# Designing a Minibinder against Phosphoglycerate Mutase

The target is 2,3-bisphosphoglycerate-dependent phosphoglycerate mutase, and the sequence shown may be one domain of it.

Target sequence: MKRIVLIRHGESLWNKENRFTGWTDVDLSEKGIEEAKKAGELMKKEGFQFTKAYTSYLKRAVKTLNGVLDVMDLDWIPVEKTWRLNEKHYGMLQGLNKAETAEKYGDEQVLIWRRSYDVPPTPMEKEDPRSPFMDPRYKGVCEKDLPLTEALCDTVNRILPYWNETIFPTLKEHDEVLVAAHGNSLRGIIKVLKNISDEDIISLNLPTAVPYVFEFDDNLRLVKDYFLGDPEEIKKLMEAVANQGKKK

Starting binder sequence: DWAEGLREIFLLMAGVDEENADAFDENYEEFARAARGASDDEALRLLREFLVKSAREAYDDEDEGEAAEFLVKKQFERLSDDQREFIRAFLESQ

Here is the predicted structure of the unmutated complex.
Amino acid sequence: MKRIVLIRHGESLWNKENRFTGWTDVDLSEKGIEEAKKAGELMKKEGFQFTKAYTSYLKRAVKTLNGVLDVMDLDWIPVEKTWRLNEKHYGMLQGLNKAETAEKYGDEQVLIWRRSYDVPPTPMEKEDPRSPFMDPRYKGVCEKDLPLTEALCDTVNRILPYWNETIFPTLKEHDEVLVAAHGNSLRGIIKVLKNISDEDIISLNLPTAVPYVFEFDDNLRLVKDYFLGDPEEIKKLMEAVANQGKKK
Amino acid sequence: DWAEGLREIFLLMAGVDEENADAFDENYEEFARAARGASDDEALRLLREFLVKSAREAYDDEDEGEAAEFLVKKQFERLSDDQREFIRAFLESQ
């Protein structure tokens, strides 16, 4: 049996402030750091032994991965970073909170952006100091691939080649692989793995730092998917309630 | 109005902590009224809807609410037949 675990980064400083982050390299909050540690402890308790990991170029995902690996005593495993796992680029929305965005663009426009698979936010200018064209970390990326905004479909489309050609094939040589990335980027992976429609993916979101497990058979076919967390605790509580009535 | 252990189980299933539990008790009463006399399948469907609603309402932010909803739905799918039967039998004993 083979497993891939997807984990959305812990809370960032701009998640805490309800701001669109995108490709802005915002750090984890204190809560986000703790969330990463708890996720790592949970995966260690469940017996995961990752031998390969992937993450984005953005520090909130990188630090979430590092926090997980550190508590699991897996700092030694190979890690590959890629811009293709970066969050959806939010164009001119980056840095605005939801209230500021609604005030500037109107509630109807915000709803369109939130509910559309293929309508991107207003693009930023290439010469904007925040632009990926001005950031040396992306110097090796073809200019045609650097976004100034993305709809969800654009994020999915730049992730899929890397998923198909690099991450998923890792299961041929590795039994357990960890991917630490972002809300929209991981939705793109989940969309493909679960065959979720364009309409249905719009209302699917991921909690921060909750490990999402995908299990595959030896022919690399998806067998099941589940979040780690409460199932064993629920079982224990149900057993406790049953035993109260019987006085064991 | 809650059986002592049942509230704790349902709070855990919904991913709701006590800080965010105000609407939870109201949603339970609505669910309990709707589930009275319902078939086993209908009662479990109503329970799932109550847990999803409660998880979503625990957050002001729509994206966080949708994340909580997705988590609850996946956890509910993971319940064993024995766990489903336990919940149904417990609800009938009310």

Every structure here is a model, and it was a computation, not an experiment, that judged whether each change raised, lowered or preserved binding.

## The arginine pair and helix 2

The first candidate changed one residue on the binder's fourth helix, glutamate 66 to arginine. The way I see it, that mutation was a predicted loss for binding, so the starting design remained the best design so far. The original glutamate formed a salt bridge with the target's Arg114, hydrogen-bonded to the target's Asn205, and packed against Ser203 and Asn205. The arginine kept the packing but lost both polar links, and its positive charge sat close to the target's Arg115. Repulsion between those like charges probably contributed to the loss.

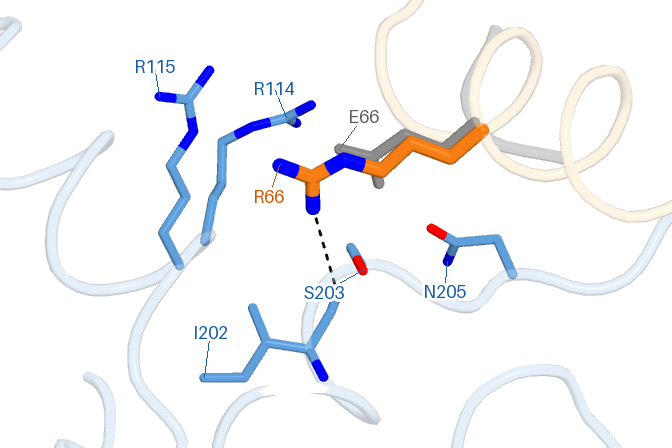
Close-up of glutamate 66 to arginine, with the old side chain in gray, the new one in orange, and target residues Arg114, Arg115, Ile202, Ser203 and Asn205 in blue. In every panel, a dashed line is a polar contact in that particular model; only those that persist from model to model count as bonds in the text.

The next candidate, again built on the starting design, carried asparagine 20 to glutamine, on the binder's second helix. Given that mutation, the model expected binding that was improved, and this became the best design so far. Yet neither side chain had a steady contact with the target. The changes appeared elsewhere: the binder's Trp2 now packed on the target's Ala242, Leu79 on Ile234 and Asp82 on Lys235, while Glu8 lost its packing on Leu237, and Gln83 and Ile87 lost theirs on Met238. That is a mixed exchange, and the contacts don't really explain the gain.

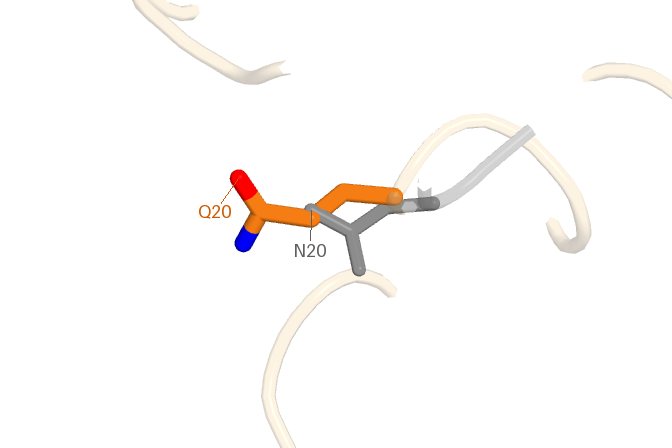
Close-up of asparagine 20 to glutamine, where no target residue is close enough to be drawn.

## The loop from Leu204 to Pro207

With glutamine 20 in place, the next candidate took alanine 67 to methionine, on helix 4. Against the target, this mutation made for a much worse binder by prediction, and the best design so far stood. Alanine 67 is a small side chain that nestled against the target's Asn205, Leu206 and Pro207. With methionine there, the model could no longer settle on a reliable way for the two proteins to dock, so there are no new contacts to describe. The likeliest reading is that the longer side chain was too big for the space.

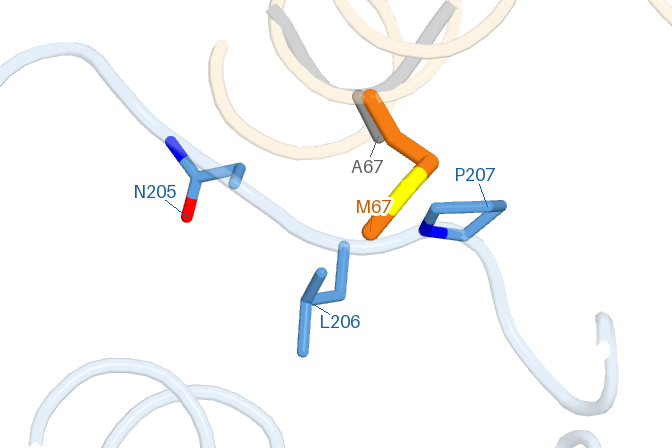
Close-up of alanine 67 to methionine, with the variant laid onto the earlier design's pose and target residues Asn205, Leu206 and Pro207 drawn.

Glutamate 66 to arginine then came back, this time in the design carrying glutamine 20. Next to the best design so far, this variant was predicted to bind the target worse, and it was not carried forward. Here the glutamate had been bridging both target arginines, Arg114 and Arg115, as well as hydrogen-bonding to Asn205. The arginine packed on Arg115, Ser203 and Asn205, but made neither the salt bridges nor the hydrogen bond. Nearby, the binder's Glu62 switched its salt bridge from Arg114 to Arg115. As before, placing positive charge beside Arg115 is a plausible cause.

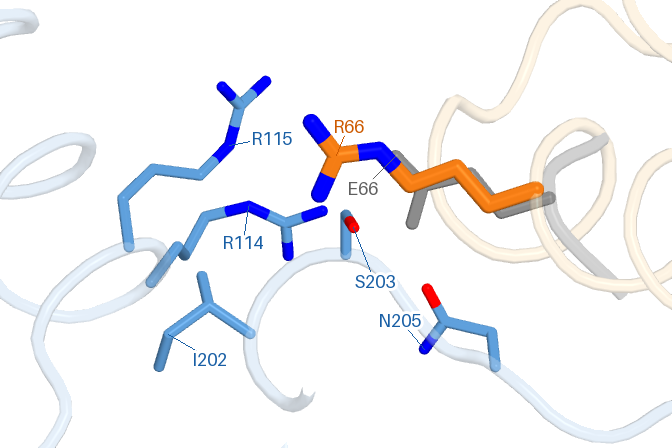
Close-up of glutamate 66 to arginine in the later design, with target residues Arg114, Arg115, Ile202, Ser203 and Asn205 drawn.

One turn along helix 4, the next candidate changed phenylalanine 70 to asparagine. Our model suggested that this mutation hindered recognition of the target, and the best design so far was unchanged. The phenylalanine had packed against the target's Leu204, Leu206, Tyr212 and Phe227, a largely greasy and aromatic surface. Asparagine gave up all of that for a hydrogen bond from its side chain to the backbone of Asn205. A small polar group is probably a poor replacement for an aromatic ring on such a surface. The binder's Asp63 and Glu66 also lost salt bridges, to Lys98 and Arg114, which may have added to the cost.

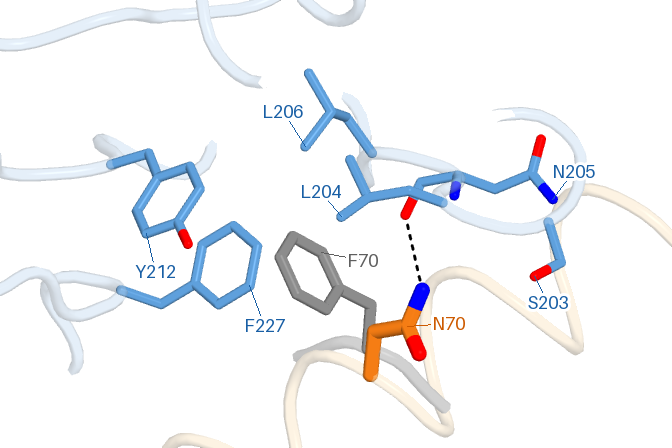
Close-up of phenylalanine 70 to asparagine, with target residues Ser203, Leu204, Asn205, Leu206, Tyr212 and Phe227 drawn.

Next door, the following candidate took leucine 71 to valine. Think of it as a neutral edit for predicted binding: it ranked about level, and the best design so far kept its leucine. Leucine 71 packed on the target's Phe227. Valine, a little smaller but just as greasy, still packed there and also touched Pro207. Keeping a hydrophobic side chain was apparently enough.

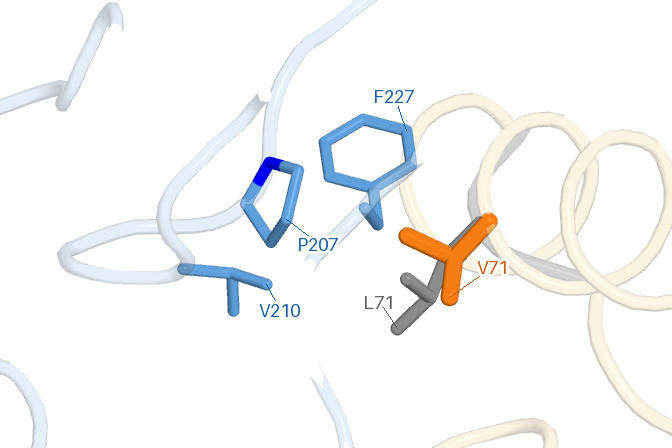
Close-up of leucine 71 to valine, with target residues Pro207, Val210 and Phe227 drawn.

Position 70 returned with phenylalanine 70 to tryptophan. The way I see it, this was a large predicted loss for binding, and phenylalanine stayed. What makes it instructive is that tryptophan kept every one of phenylalanine's contacts, with Leu204, Leu206, Tyr212 and Phe227, and added Asn205. Meanwhile the binder's Lys74 lost its hydrogen bond to the backbone of the target's Asp225 and its packing there, and Arg78 came away from Pro231. Perhaps the larger ring system fitted only by disturbing its neighbors.

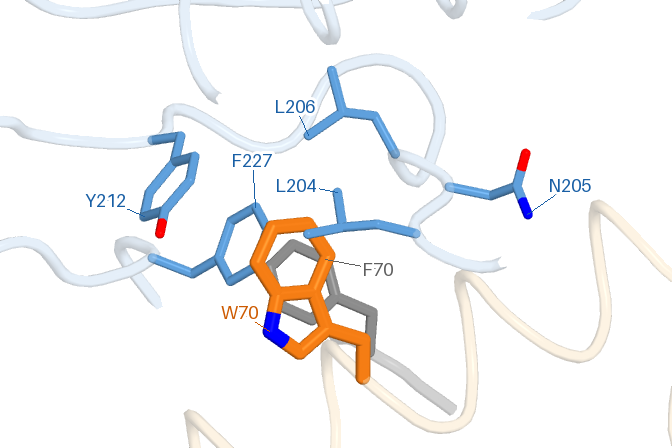
Close-up of phenylalanine 70 to tryptophan, with target residues Leu204, Asn205, Leu206, Tyr212 and Phe227 drawn.

## The arginine pair again, and the chain's start

The next candidate carried glutamate 66 to aspartate, which keeps the negative charge on a shorter side chain. Given this mutation, the model expected binding that was diminished, and the glutamate was retained. Aspartate still packed on the target's Ser203 and Asn205 and still hydrogen-bonded to Asn205, but its salt bridges to Arg114 and Arg115 were gone. The shorter acid probably could not reach them. Trp2, Leu79 and Asp82 also dropped contacts farther away, so the missing bridges may not be the whole story.

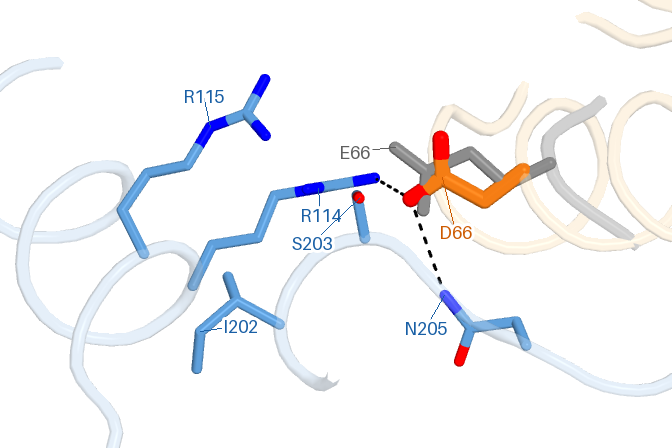
Close-up of glutamate 66 to aspartate, with target residues Arg114, Arg115, Ile202, Ser203 and Asn205 drawn.

Then came glutamate 66 to leucine, which removes the charge altogether. Against the target, it made for an essentially unchanged binder by prediction, and the best design so far was kept. Leucine had no salt bridges to the arginines and no hydrogen bond to Asn205, yet it still packed on Ser203 and Asn205. So the salt bridges at this position seem not to be indispensable. The contacts alone don't say why leucine held level when aspartate did not.

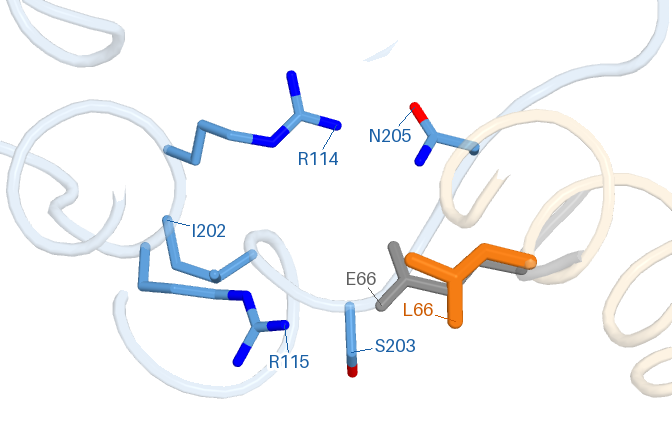
Close-up of glutamate 66 to leucine, with target residues Arg114, Arg115, Ile202, Ser203 and Asn205 drawn.

At the very first residue of the binder, the next candidate made aspartate 1 to serine. Next to the best design so far, this variant was predicted to bind the target about equally well, so nothing was carried forward. Both the aspartate and the serine made only glancing contact with the target's Gln244. With so little touching on either side of the change, a flat result is unsurprising.

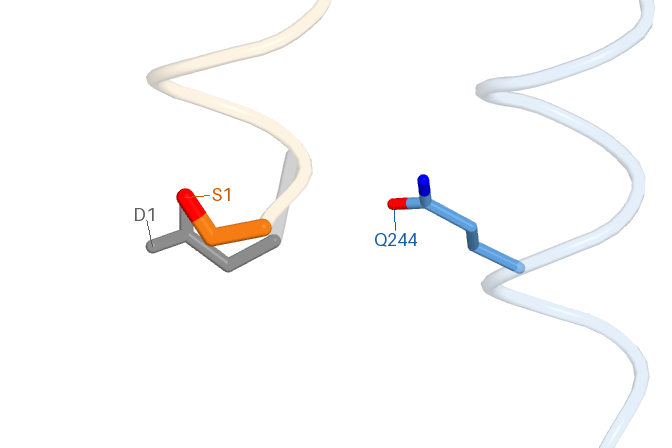
Close-up of aspartate 1 to serine, with target residue Gln244 drawn.

## The Lys98 corner and the strand at Asp225

In the loop just before helix 4, the next candidate reversed a charge: aspartate 61 to arginine. Our model suggested that this hindered recognition of the target, and the aspartate stayed. Aspartate 61 had formed a salt bridge with the target's Lys98. The arginine found other partners, hydrogen-bonding to Asn18 and to the backbone of Asn15, and packing on Asn18. Those new contacts apparently did not repay the lost attraction to Lys98, though Trp2 also lost its packing on Val241 and Ala242.

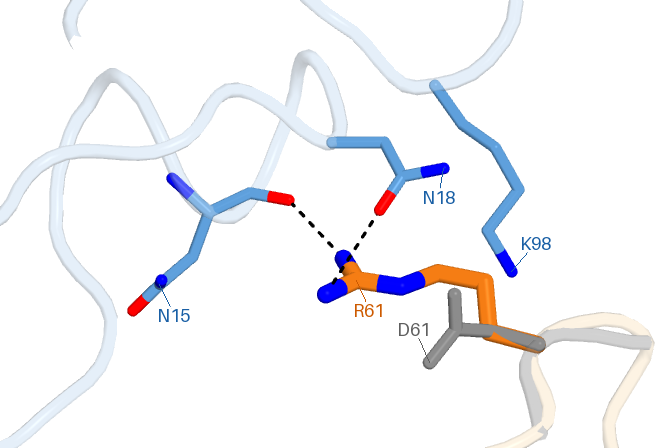
Close-up of aspartate 61 to arginine, with target residues Asn15, Asn18 and Lys98 drawn.

Back on helix 4, the following candidate took lysine 74 to leucine. Think of it as a steep downgrade to predicted binding; the best design so far kept its lysine. That lysine made a salt bridge with the target's Asp225, hydrogen-bonded to the same residue's backbone, and packed on Asp225 and Phe227, despite having Lys194, another positive charge, close by. Leucine packed on Tyr212, Tyr226 and Phe227 instead. Greasy contact was gained, but Asp225 was left without its positively charged partner, which is the likely reason for the drop.

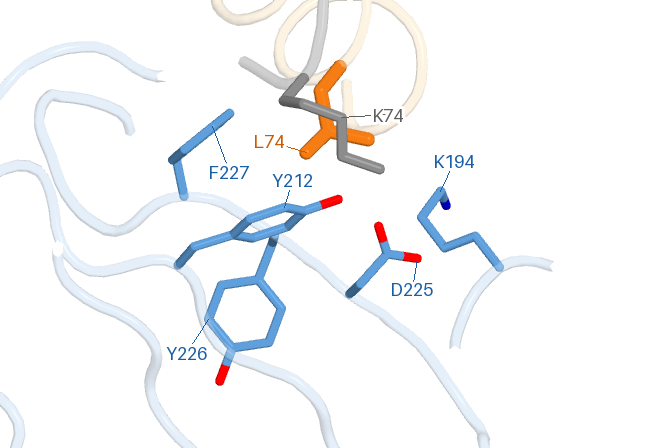
Close-up of lysine 74 to leucine, with target residues Lys194, Tyr212, Asp225, Tyr226 and Phe227 drawn.

## The central loop and its aromatic neighbors

Alanine 67 was revisited with a branched side chain, alanine 67 to isoleucine. The way I see it, this was a large predicted loss for binding, and alanine remained. Once more the model gave no trustworthy docked arrangement, so only the old contacts, with Asn205, Leu206 and Pro207, can be described. Isoleucine and methionine differ in shape but are both much bulkier than alanine, which again points to a lack of room.

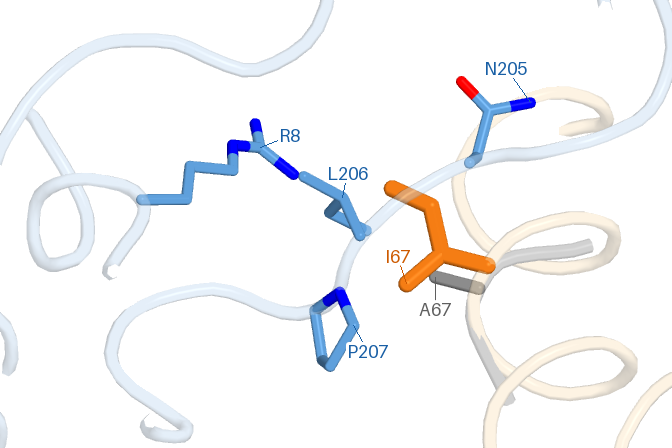
Close-up of alanine 67 to isoleucine, with the variant laid onto the earlier design's pose and target residues Arg8, Asn205, Leu206 and Pro207 drawn.

The next candidate put a charge where the aromatic ring had been: phenylalanine 70 to aspartate. Given this mutation, the model expected binding that was greatly diminished, and phenylalanine was kept. The binding arrangement itself became uncertain, so no replacement contacts can be trusted. What was given up was the packing on Leu204, Leu206, Tyr212 and Phe227. A negative charge is a likely misfit on so hydrophobic a surface.

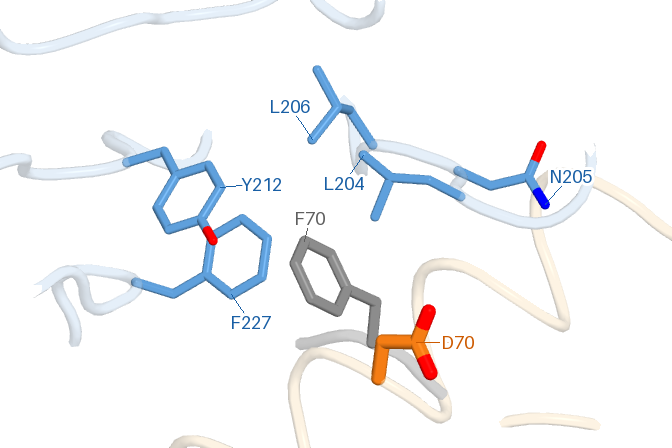
Close-up of phenylalanine 70 to aspartate, with target residues Leu204, Asn205, Leu206, Tyr212 and Phe227 drawn.

## Arg115 and the Met238 helix

On the binder's third helix, the next candidate made arginine 56 to tyrosine. Against the target, that made for a binder predicted to be about the same, and the arginine stayed. Arginine 56 had sat near the target's Arg115, like charge facing like, while tyrosine had no steady contact at all. Removing that repulsion might have been expected to help, but any benefit was too small to show.

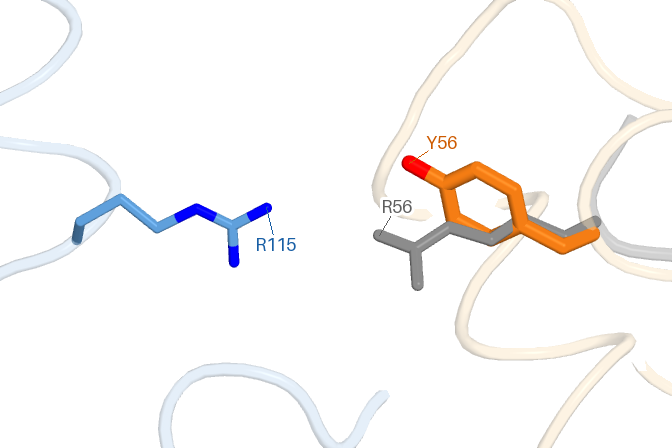
Close-up of arginine 56 to tyrosine, with target residue Arg115 drawn.

Farther along helix 4, the following candidate carried glutamine 83 to phenylalanine. Next to the best design so far, this variant was predicted to bind the target better, and it took over as the best. Glutamine 83 had only grazed the target's Met238, whereas phenylalanine packed firmly against it. A hydrophobic ring probably suits that greasy methionine better than a polar amide does. Elsewhere, Leu79 gained packing on Pro231 and Ala89 lost its contact with Ala242.

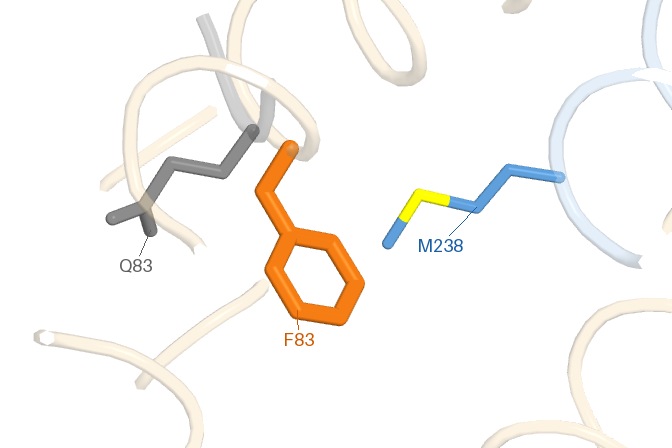
Close-up of glutamine 83 to phenylalanine, with target residue Met238 drawn.

## The finished complex

The overall best design therefore carried glutamine 20 and phenylalanine 83, and it was predicted to bind far better than the starting design.

Final binder sequence: DWAEGLREIFLLMAGVDEEQADAFDENYEEFARAARGASDDEALRLLREFLVKSAREAYDDEDEGEAAEFLVKKQFERLSDDFREFIRAFLESQ

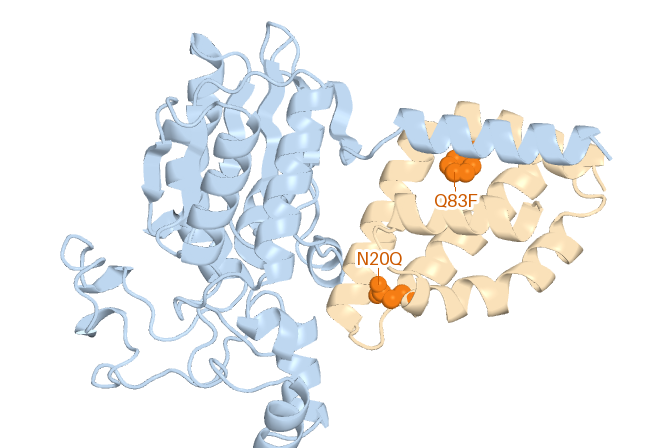
The whole final complex, with the target in pale blue, the binder in pale orange, and the side chains that differ from the start shown as orange spheres.

## What this target wants from a binder

The predictions favor a fourth helix that matches the target patch by patch. At its center, position 70 wants phenylalanine: asparagine, aspartate and the larger tryptophan all ranked lower against the surface formed by Leu204, Leu206, Tyr212 and Phe227. Position 67 wants something small, since both bulkier side chains cost the model its docked arrangement. Position 71 accepts leucine or valine, so a modest hydrophobic side chain seems sufficient.

Around that core, charge matters. Position 74 favors lysine, facing Asp225, and leucine was a poor substitute. Position 61 favors aspartate, facing Lys98, over arginine. At position 66, avoid arginine beside the target's arginine pair, and don't assume that any acid will do: aspartate fell behind, while uncharged leucine kept pace with glutamate. The acids at 62 and 63 also bridge to this basic region in the final model, but they were never varied, so their importance remains open.

Toward the Met238 helix, position 83 favors phenylalanine over glutamine. Positions 1 and 56 tolerated the one change tried at each. Glutamine at position 20 is worth keeping, although its predicted benefit came without any direct contact and without a clear explanation.